Researcher: The target is a YkgJ family cysteine cluster protein from Archaeoglobales: MFKSKVQLENMAVEDRIRRAKKMLSQINPDKVKDDLKKLERAIEETWSYMKEIGVNEICKKCAEETGSCCKEWVEDEVDDVMIVMNMLMGVKMPEKRFKEGFCYFLSENGCILKVRPTICVNFLCDKITKTIGFENEKKLQEIAGRELELGFIVREKILKQLSFYFLERNSSKSYRLPSHSREKISST

The starting nanobody, numbered sequentially rather than by an antibody scheme, is: QVQLQESGGGLVQPGGSLRLSCAASGRIYRPNLMSWFRQAPGKEREFVATALSSFGGAFYADSVQGRFTVSRDNAKNTVYLQMNSLKPEDTAVYYCAIIALGRNEPASTYWGQGTQVTVSS

In silico complex, binder last:
């Protein structure tokens, strides 16, 4: 039911990766390294808790039967800034799509991204919620919330360093603020 | 859906204080961030501070750390920004934002119209 937040340029995923590689040269890693370490720890806590309560096994079994929830459209939630964040955390970008019809960042071993779009971090289908129960669902959302908030902070700090990126975003007729945002009440 | 209205801006001398408020109405998606951004003349909009809905904590831009305090009242769907030790560099239009992080949906950001803060001798 939700509209994509990143429709401004309609760039192909390969172009977003190419752009992210150029953007990386404008980033001073020292200004964000402590925040990236906090973010990486929060990401590990989310995955660790998901493993503890059995989510990973549910999703693995589901993917074997249905081909994965990581459909091709999901890649549109991964913008160039998010790709920069992943590269700063040591993720190597794929040179080609592993599986046609599915997200570009899906590999044989699952998603390659450390920093993921909000919908990927916070998605709990009926199979999961029926299995893990309300208290585990609540705790998982609290843990994942910290990851999402730290990701937001790192993103904003990176955006502050990217002067040309801001100019390109502001020059579009359909410009919206950061890729996870949409004007709902007013525009500047 | 979500409507945001900022208030509390104004003219203040350096070293002074202001308290901004932002009331949200309409459907509030959870979890969410209630955040403050600002835009100075001729500059890009920048992050100031954010408050959590469900997991404790607040996050601040380095330029305001220790001087600004963000808080929220979930019963009133209102976020506040207490700004102390104001400097001329803090002069900007301040925007409130709700960043919806709700389950099973993409993140959405809702913006207010902004309130002017001017720090001048």
């Amino acid at each position: 039911m939700f509209k994509s937040k990143v429709q401004l340029e309609n760039m192909a995923v390969e172009d977003r990766i190419r752009r992210a590689k150029k953007m990386l040269s404008q980033i001073n890693p020292d200004k964000v390294k402590d925040d990236l370490k906090k973010l990486e720890r929060a990401i590990e806590e989310t995955w660790s808790y998901m493993k503890e309560i059995g989510v990973n096994e549910i999703c693995k079994k589901c993917a074997e039967e249905t081909g994965s929830c990581c459909k091709e459209w999901v890649e549109d939630e991964v913008d160039d800034v998010m790709i920069v964040m992943n590269m700063l955390m040591g993720v190597k970008m794929p040179e080609k799509r592993f599986k046609e019809g599915f997200c570009y960042f899906l590999s044989e071993n699952g998603c390659i991204l450390k920093v993921r779009p909000t919908i990927c971090v916070n998605f709990l289908c009926d199979k999961i919620t029926k299995t893990i129960g309300f208290e585990n669902e609540k705790k998982l959302q609290e843990i994942a919330g910290r990851e999402l908030e730290l990701g937001f902070i790192v993103r904003e700090k990176i955006l502050k360093q990217l002067s040309f990126y801001f100019l390109e975003r502001n020059s579009s007729k359909s410009y919206r603020l950061p890729s996870h945002s949409r004007e709902k009440i007013s525009s500047t | 859906q979500v409507q945001l209205q900022e208030s509390g801006g104004g003219l203040v001398q350096p070293g002074g204080s202001l308290r901004l408020s932002c009331a949200a109405s309409g459907r509030i998606y959870r979890p969410n961030l209630m955040s403050w951004f600002r835009q100075a003349p001729g500059k890009e909009r920048e992050f100031v501070a954010t408050a959590l809905s469900s997991f404790g904590g607040a996050f601040y831009a380095d330029s305001v750390q220790g001087r600004f305090t963000v808080s929220r009242d979930n019963a009133k769907n209102t976020v506040y920004l207490q700004m102390n030790s104001l400097k001329p560099e803090d002069t900007a239009v301040y925007y409130c934002a709700i960043i919806a992080l709700g389950r099973n949906e993409p993140a959405s950001t809702y913006w207010g119209q902004g309130t002017q803060v001017t720090v001048s001798s």

Modeller: Every structure and every gain, loss or tie in binding here is computed, not measured.

Researcher: Is the first trial, with R103D, E105Y and A107E in the binder's CDR3, predicted to strengthen or weaken binding?

Modeller: Predicted to weaken it, so the starting design remains the running best. Together these substitutions make the loop more negative and add an aromatic ring. Neither design docks reliably, so there are no contacts to explain the drop.

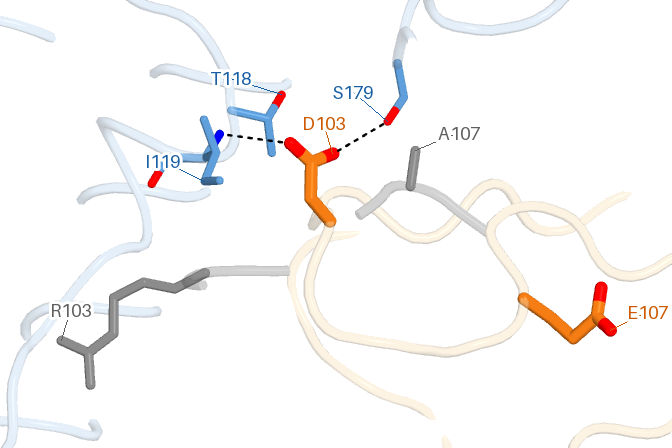
R103D and A107E near target T118, I119 and S179, with the old binder overlaid on the new pose, old side chains gray, new ones orange and target residues blue. In every panel, a dashed line is a polar contact in that particular model; only those that persist from model to model count as bonds in the text.

Researcher: Does L33Y, in CDR1, do anything to binding at all?

Modeller: Yes, it weakens predicted binding, and L33 stays. Tyrosine puts a larger ring and a polar hydroxyl where leucine has a branched hydrocarbon. The binder's placement is uncertain with either, so I cannot say what they touch.

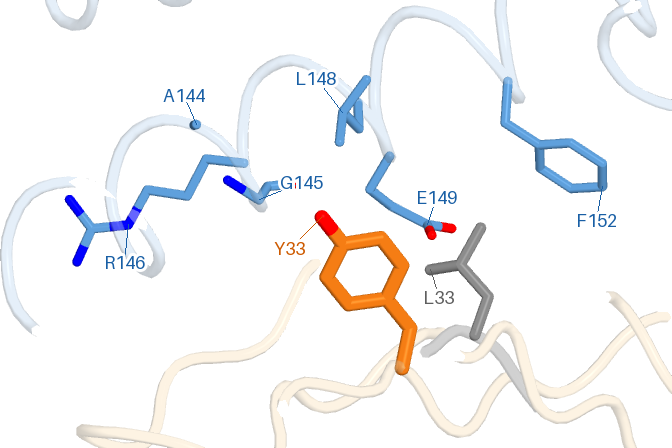
L33Y with target L148, E149 and F152.

Researcher: Could you check whether P106K, in CDR3, gives the target a stronger partner than the running best?

Modeller: Yes, a stronger predicted partner, and K106 is carried forward. With proline the binder has no settled placement. Now it has one, with K106 lying against target E77 and forming a salt bridge to it. That charge pair plausibly helps locate the loop, though removing proline also frees the backbone.

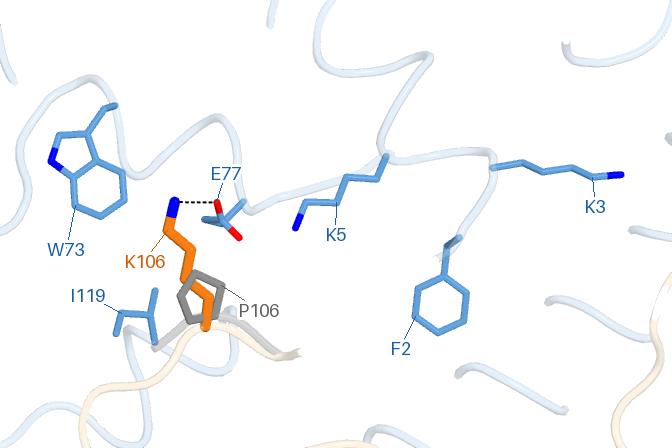
P106K with target W73, E77 and I119.

Researcher: With K106 in place, does L33Y leave binding unchanged?

Modeller: No, predicted binding goes down sharply, so leucine stays. In the running best, binder L33 rests against target E149 and F152, on one helix. With tyrosine there is no longer a dependable pose. The larger side chain may fit poorly against that helix in this arrangement of the loops.

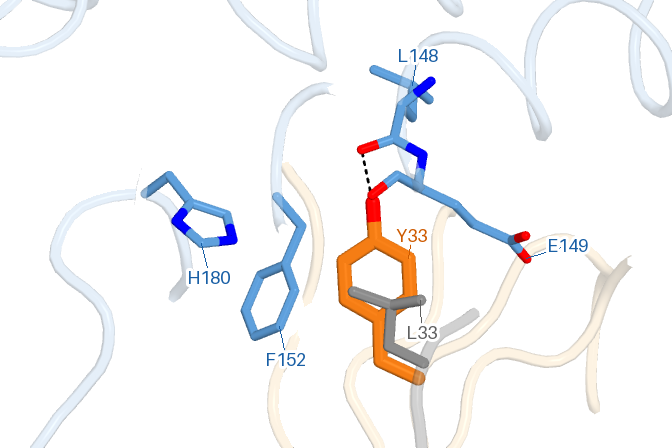
L33Y with target L148, E149, F152 and H180.

Researcher: Are L52F and F55S in CDR2, together with I99E in CDR3, predicted to strengthen or weaken binding?

Modeller: Predicted to strengthen it, and all three join the running best. Binder L52 touches only target E149, whereas F52 also reaches F152 and I153. Binder F55 leans on target R146, while the small S55 hydrogen-bonds to E149 through both backbone and side chain. At binder position 99, packing against target F152 gives way to a hydrogen bond with T118.

The pose also shifts. Binder S54 and F59 gain packing against target G145 and E156 respectively, while S53 and S54 lose hydrogen bonds to target E149 and L101 loses its backbone bond to N122. Covering the helix's hydrophobic patch while giving its glutamate a polar partner makes chemical sense, but no single substitution can take the credit.

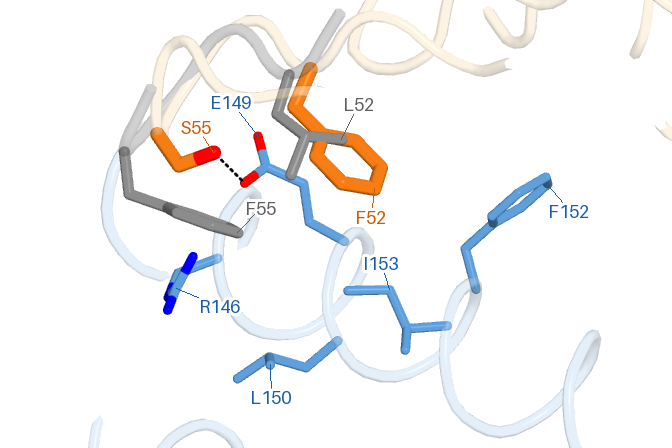
L52F and F55S with target R146, E149, F152 and I153.

Researcher: Does F52Y do anything to binding?

Modeller: Yes, it greatly weakens predicted binding, and F52 is retained. The phenylalanine sits against target E149, F152 and I153, but the tyrosine variant cannot be placed reliably. Only a hydroxyl distinguishes them, which suggests that the ring tip has little spare room or no good partner for a polar group.

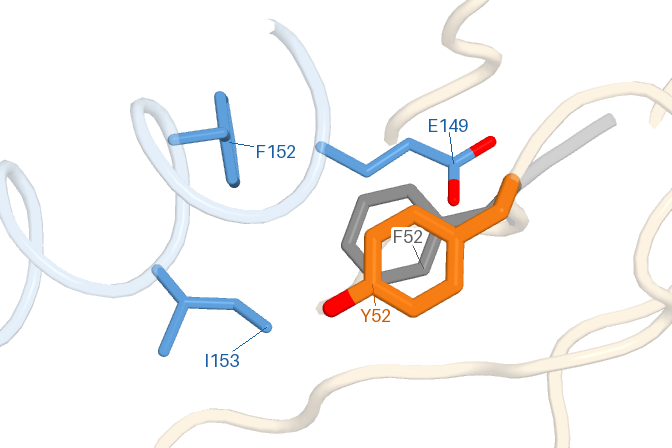
F52Y overlaid on the earlier pose, with target E149, F152 and I153.

Researcher: Would F52K give the target a stronger partner than the running best?

Modeller: No, a much weaker one in the prediction, so F52 stays. Lysine could in principle pair with target E149, but no credible docking emerges. The ring it replaces also covers target F152 and I153, and I infer that this nonpolar contact matters more than a possible charge pair.

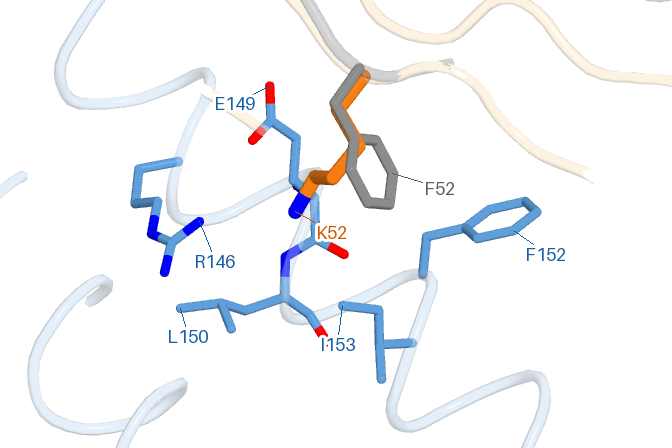
F52K overlaid on the earlier pose, with target E149, F152 and I153.

Researcher: Does T50K, in CDR2, leave binding unchanged?

Modeller: No, computed binding falls steeply, and T50 is kept. The compact threonine nestles against target F152, and with lysine the binder loses its defined position. A long, charged side chain is probably hard to accommodate beside that aromatic ring.

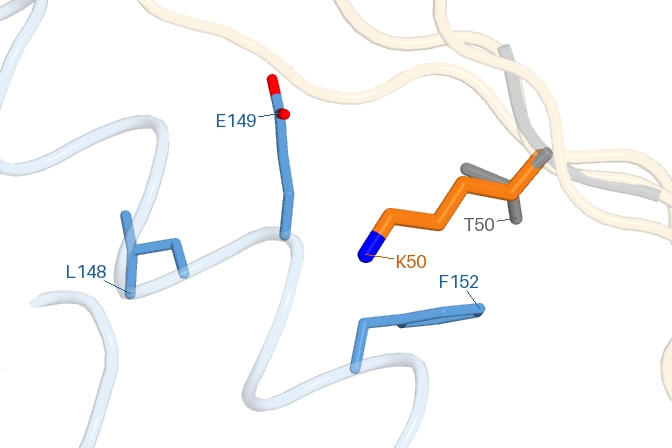
T50K overlaid on the earlier pose, with target L148, E149 and F152.

Researcher: Is T109E, in CDR3, predicted to strengthen or weaken binding?

Modeller: Predicted to strengthen it, so E109 is carried forward. Binder T109 has no consistent partner, whereas E109 lies against target F2. As the pose adjusts, binder W111 also meets F2, binder R30 hydrogen-bonds to target N122, and K106 regains its salt bridge with target E77. The glutamate shows no salt bridge of its own, so the benefit may come from its longer reach and the repositioning.

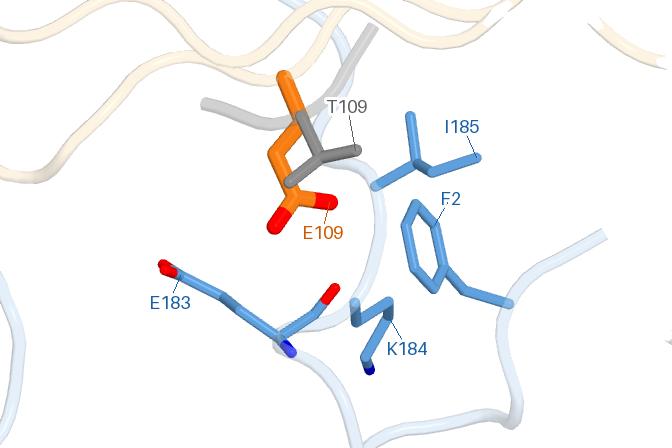
T109E with target F2, E183, K184 and I185, the old binder overlaid on the new pose.

Researcher: Do S35Q, F52N and A97V, one in each CDR, do anything to binding?

Modeller: Yes, they weaken modelled binding severely, and none is kept. Beforehand, binder S35 grazes target F152, A97 touches target F2, and F52 covers its helical patch. The variant has no trustworthy pose. Polar asparagine may be a poor replacement for the ring, and enlarging two small residues may cause crowding, but this trial cannot separate those effects.

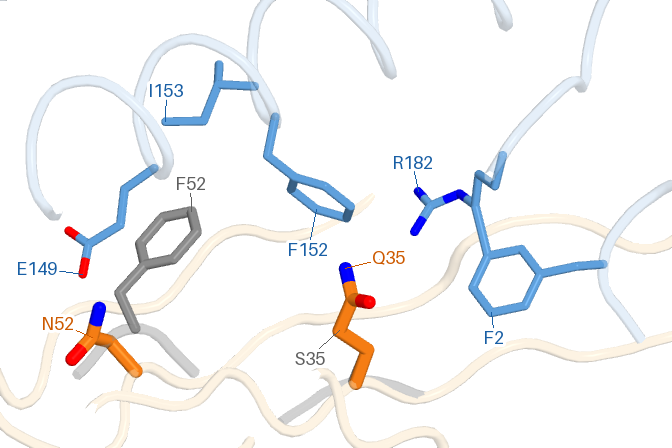
F52N and S35Q overlaid on the earlier pose, with target F2, E149, F152 and I153.

Researcher: Could you check whether F52Y, R103Y and E109Q together make a stronger partner?

Modeller: They make a far weaker predicted partner, so the running best stands. They alter the binder's ring at 52, remove the charge that pairs R103 with target E137, and neutralize the side chain touching target F2. The docking becomes uncertain. F52Y is already damaging alone in an earlier design, so this says little about the other two.

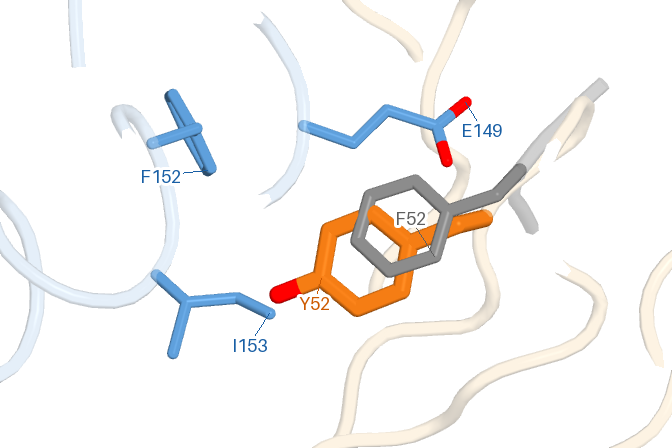
F52Y with target E149, F152 and I153.

Researcher: Do F52K, K106N and E109Y leave binding unchanged?

Modeller: No, predicted binding goes far down, and all three are discarded. Binder K106 lies along target W73, E77 and I119 and pairs with E77, despite the like charge of target K5 nearby. Asparagine lacks that reach and charge, and Y109 adds bulk where glutamate meets target F2. No clear pose remains, though losing the F52 packing could account for that alone.

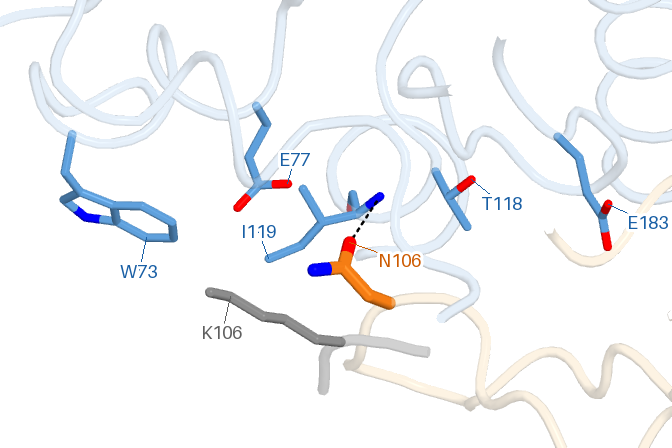
K106N with target W73, E77 and I119.

Researcher: Is the variant with F52Y, S55A and L101F predicted to bind more strongly or more weakly?

Modeller: Much more weakly by prediction, so nothing is carried forward. Alanine removes the hydroxyl through which binder S55 bonds to target E149, and phenylalanine enlarges the CDR3 residue resting on target N122. Either might hurt, but with F52Y present and no reliable placement, their own costs are unknown.

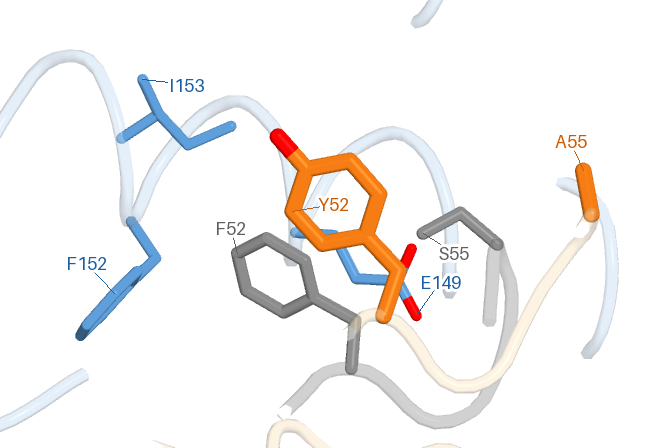
F52Y and S55A with target E149, F152 and I153.

Researcher: Does N104Y, in CDR3, do anything to binding at all?

Modeller: Not really, it is predicted to be about neutral, and N104 stays. The asparagine rests against target F123, whereas tyrosine hydrogen-bonds to target D126. One interaction seems to replace another of similar worth.

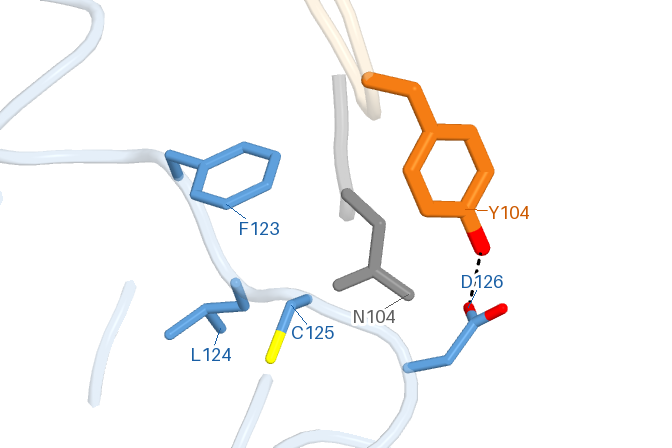
N104Y with target F123, L124, C125 and D126.

Researcher: Does A107P, also in CDR3, give the target a stronger partner?

Modeller: Yes, a stronger predicted partner, and P107 enters the running best. Both alanine and proline touch target T118. The binder shifts, bringing its framework W111 against target H180, while K106 loses contact with target I119. Since position 107 keeps the same partner, proline may help by restricting the backbone to a suitable loop shape.

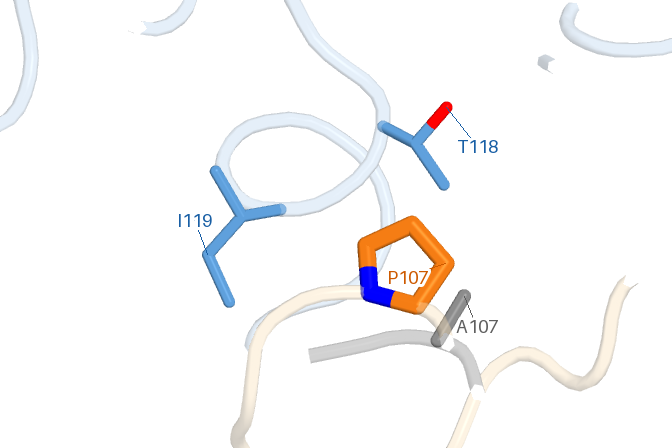
A107P with target T118 and I119.

Researcher: Do L33Y, S54R and S108E, spread across the three CDRs, leave binding unchanged?

Modeller: Yes, predicted binding is essentially unchanged, and they are not adopted. Binder L33 touches target F2 and F152. Y33 keeps F152, exchanges F2 for M1 and hydrogen-bonds to the backbone of target L148. Binder S54 contacts target G145 and R146 and bonds through its backbone to E149. R54 keeps G145 and reaches out to hydrogen-bond with target N122 and Q141. Binder position 108 has no steady partner either way.

In the shifted pose, binder E105 gains packing against target I119, N122 and F123, but R30 and L101 lose their interactions with N122, and S53 loses its backbone bond to E149. Gains and losses appear to cancel, and the cost of Y33 seems to depend on its surroundings.

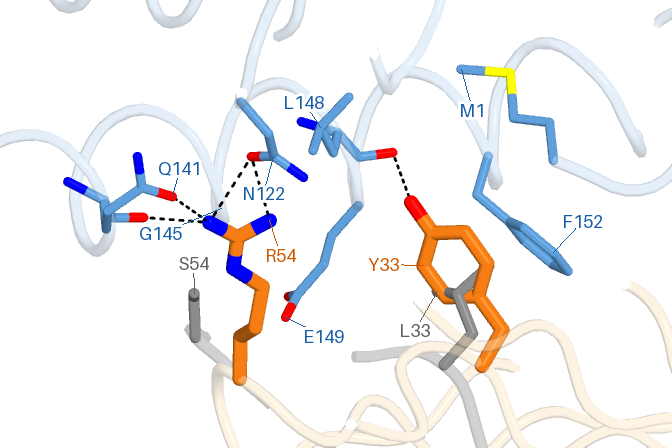
S54R and L33Y with target M1, N122, Q141, L148 and F152.

Researcher: Are R30S and L33R in CDR1, with G102Y in CDR3, predicted to strengthen or weaken binding?

Modeller: Predicted to weaken it greatly, so the running best holds. Binder R30 hydrogen-bonds to target N122 and lies against Q141, and the short serine keeps neither contact. R33 retains target F152 but loses F2. Y102 makes a backbone hydrogen bond to target N122, which glycine only brushes. The pose moves, and binder S35, A97 and E99 also lose target F2. Undoing the packing around that ring may explain much of the loss, though no one substitution can be blamed.

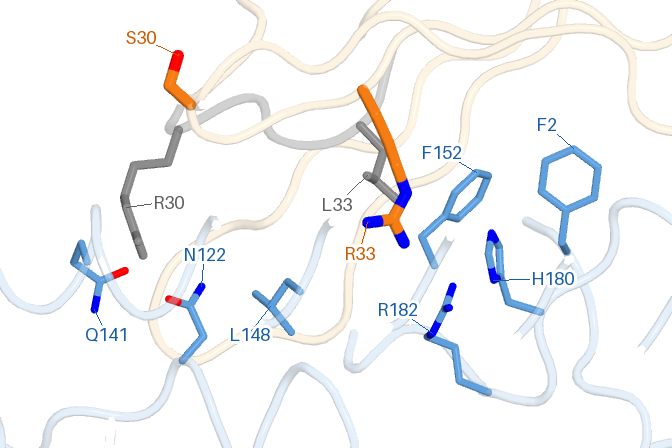
L33R and R30S with target F2, N122, Q141 and F152.

Researcher: Which design is best overall?

Modeller: The one carrying L52F, F55S, I99E, P106K, A107P and T109E. It has a confidently modelled interface and is predicted to bind far better than the start.

Its sequence is: QVQLQESGGGLVQPGGSLRLSCAASGRIYRPNLMSWFRQAPGKEREFVATAFSSSGGAFYADSVQGRFTVSRDNAKNTVYLQMNSLKPEDTAVYYCAIEALGRNEKPSEYWGQGTQVTVSS

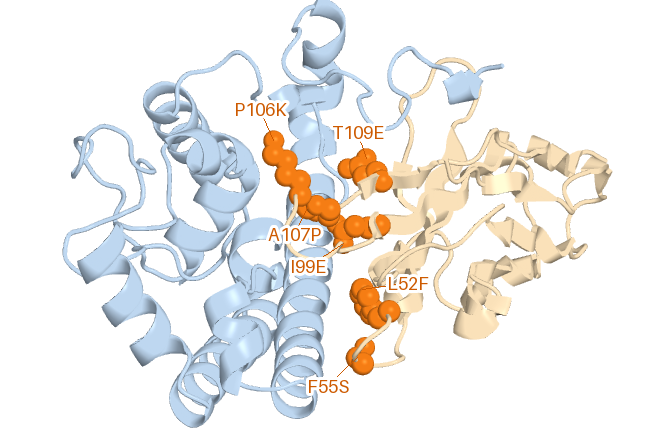
The whole final complex, with the target pale blue, the binder pale orange and side chains that differ from the start as orange spheres.

Researcher: What does this target want from a binder?

Modeller: The predictions favor close packing around two target phenylalanines, F152 and F2. Binder L33, F47, T50, F52 and F59 gather around F152, with the clearest preferences being a nonpolar ring at 52 and compact threonine over lysine at 50. Binder L33, S35, F37, A97, E99, E109 and W111 surround F2.

They also favor polar partners nearby: binder serines 53 to 55 bonding to target E149, R30 to N122, and positive side chains at 103 and 106 for target E137 and E77. Of these, only K106 is supported by a substitution made alone. Proline at 107 and glutamate at 109 each improve predicted binding too, while 104 tolerates tyrosine.

The predictions argue against polar or charged groups at binder position 52, even tyrosine's hydroxyl, against lysine at 50, against tyrosine introduced alone at 33, and against combinations that strip the packing from target F2.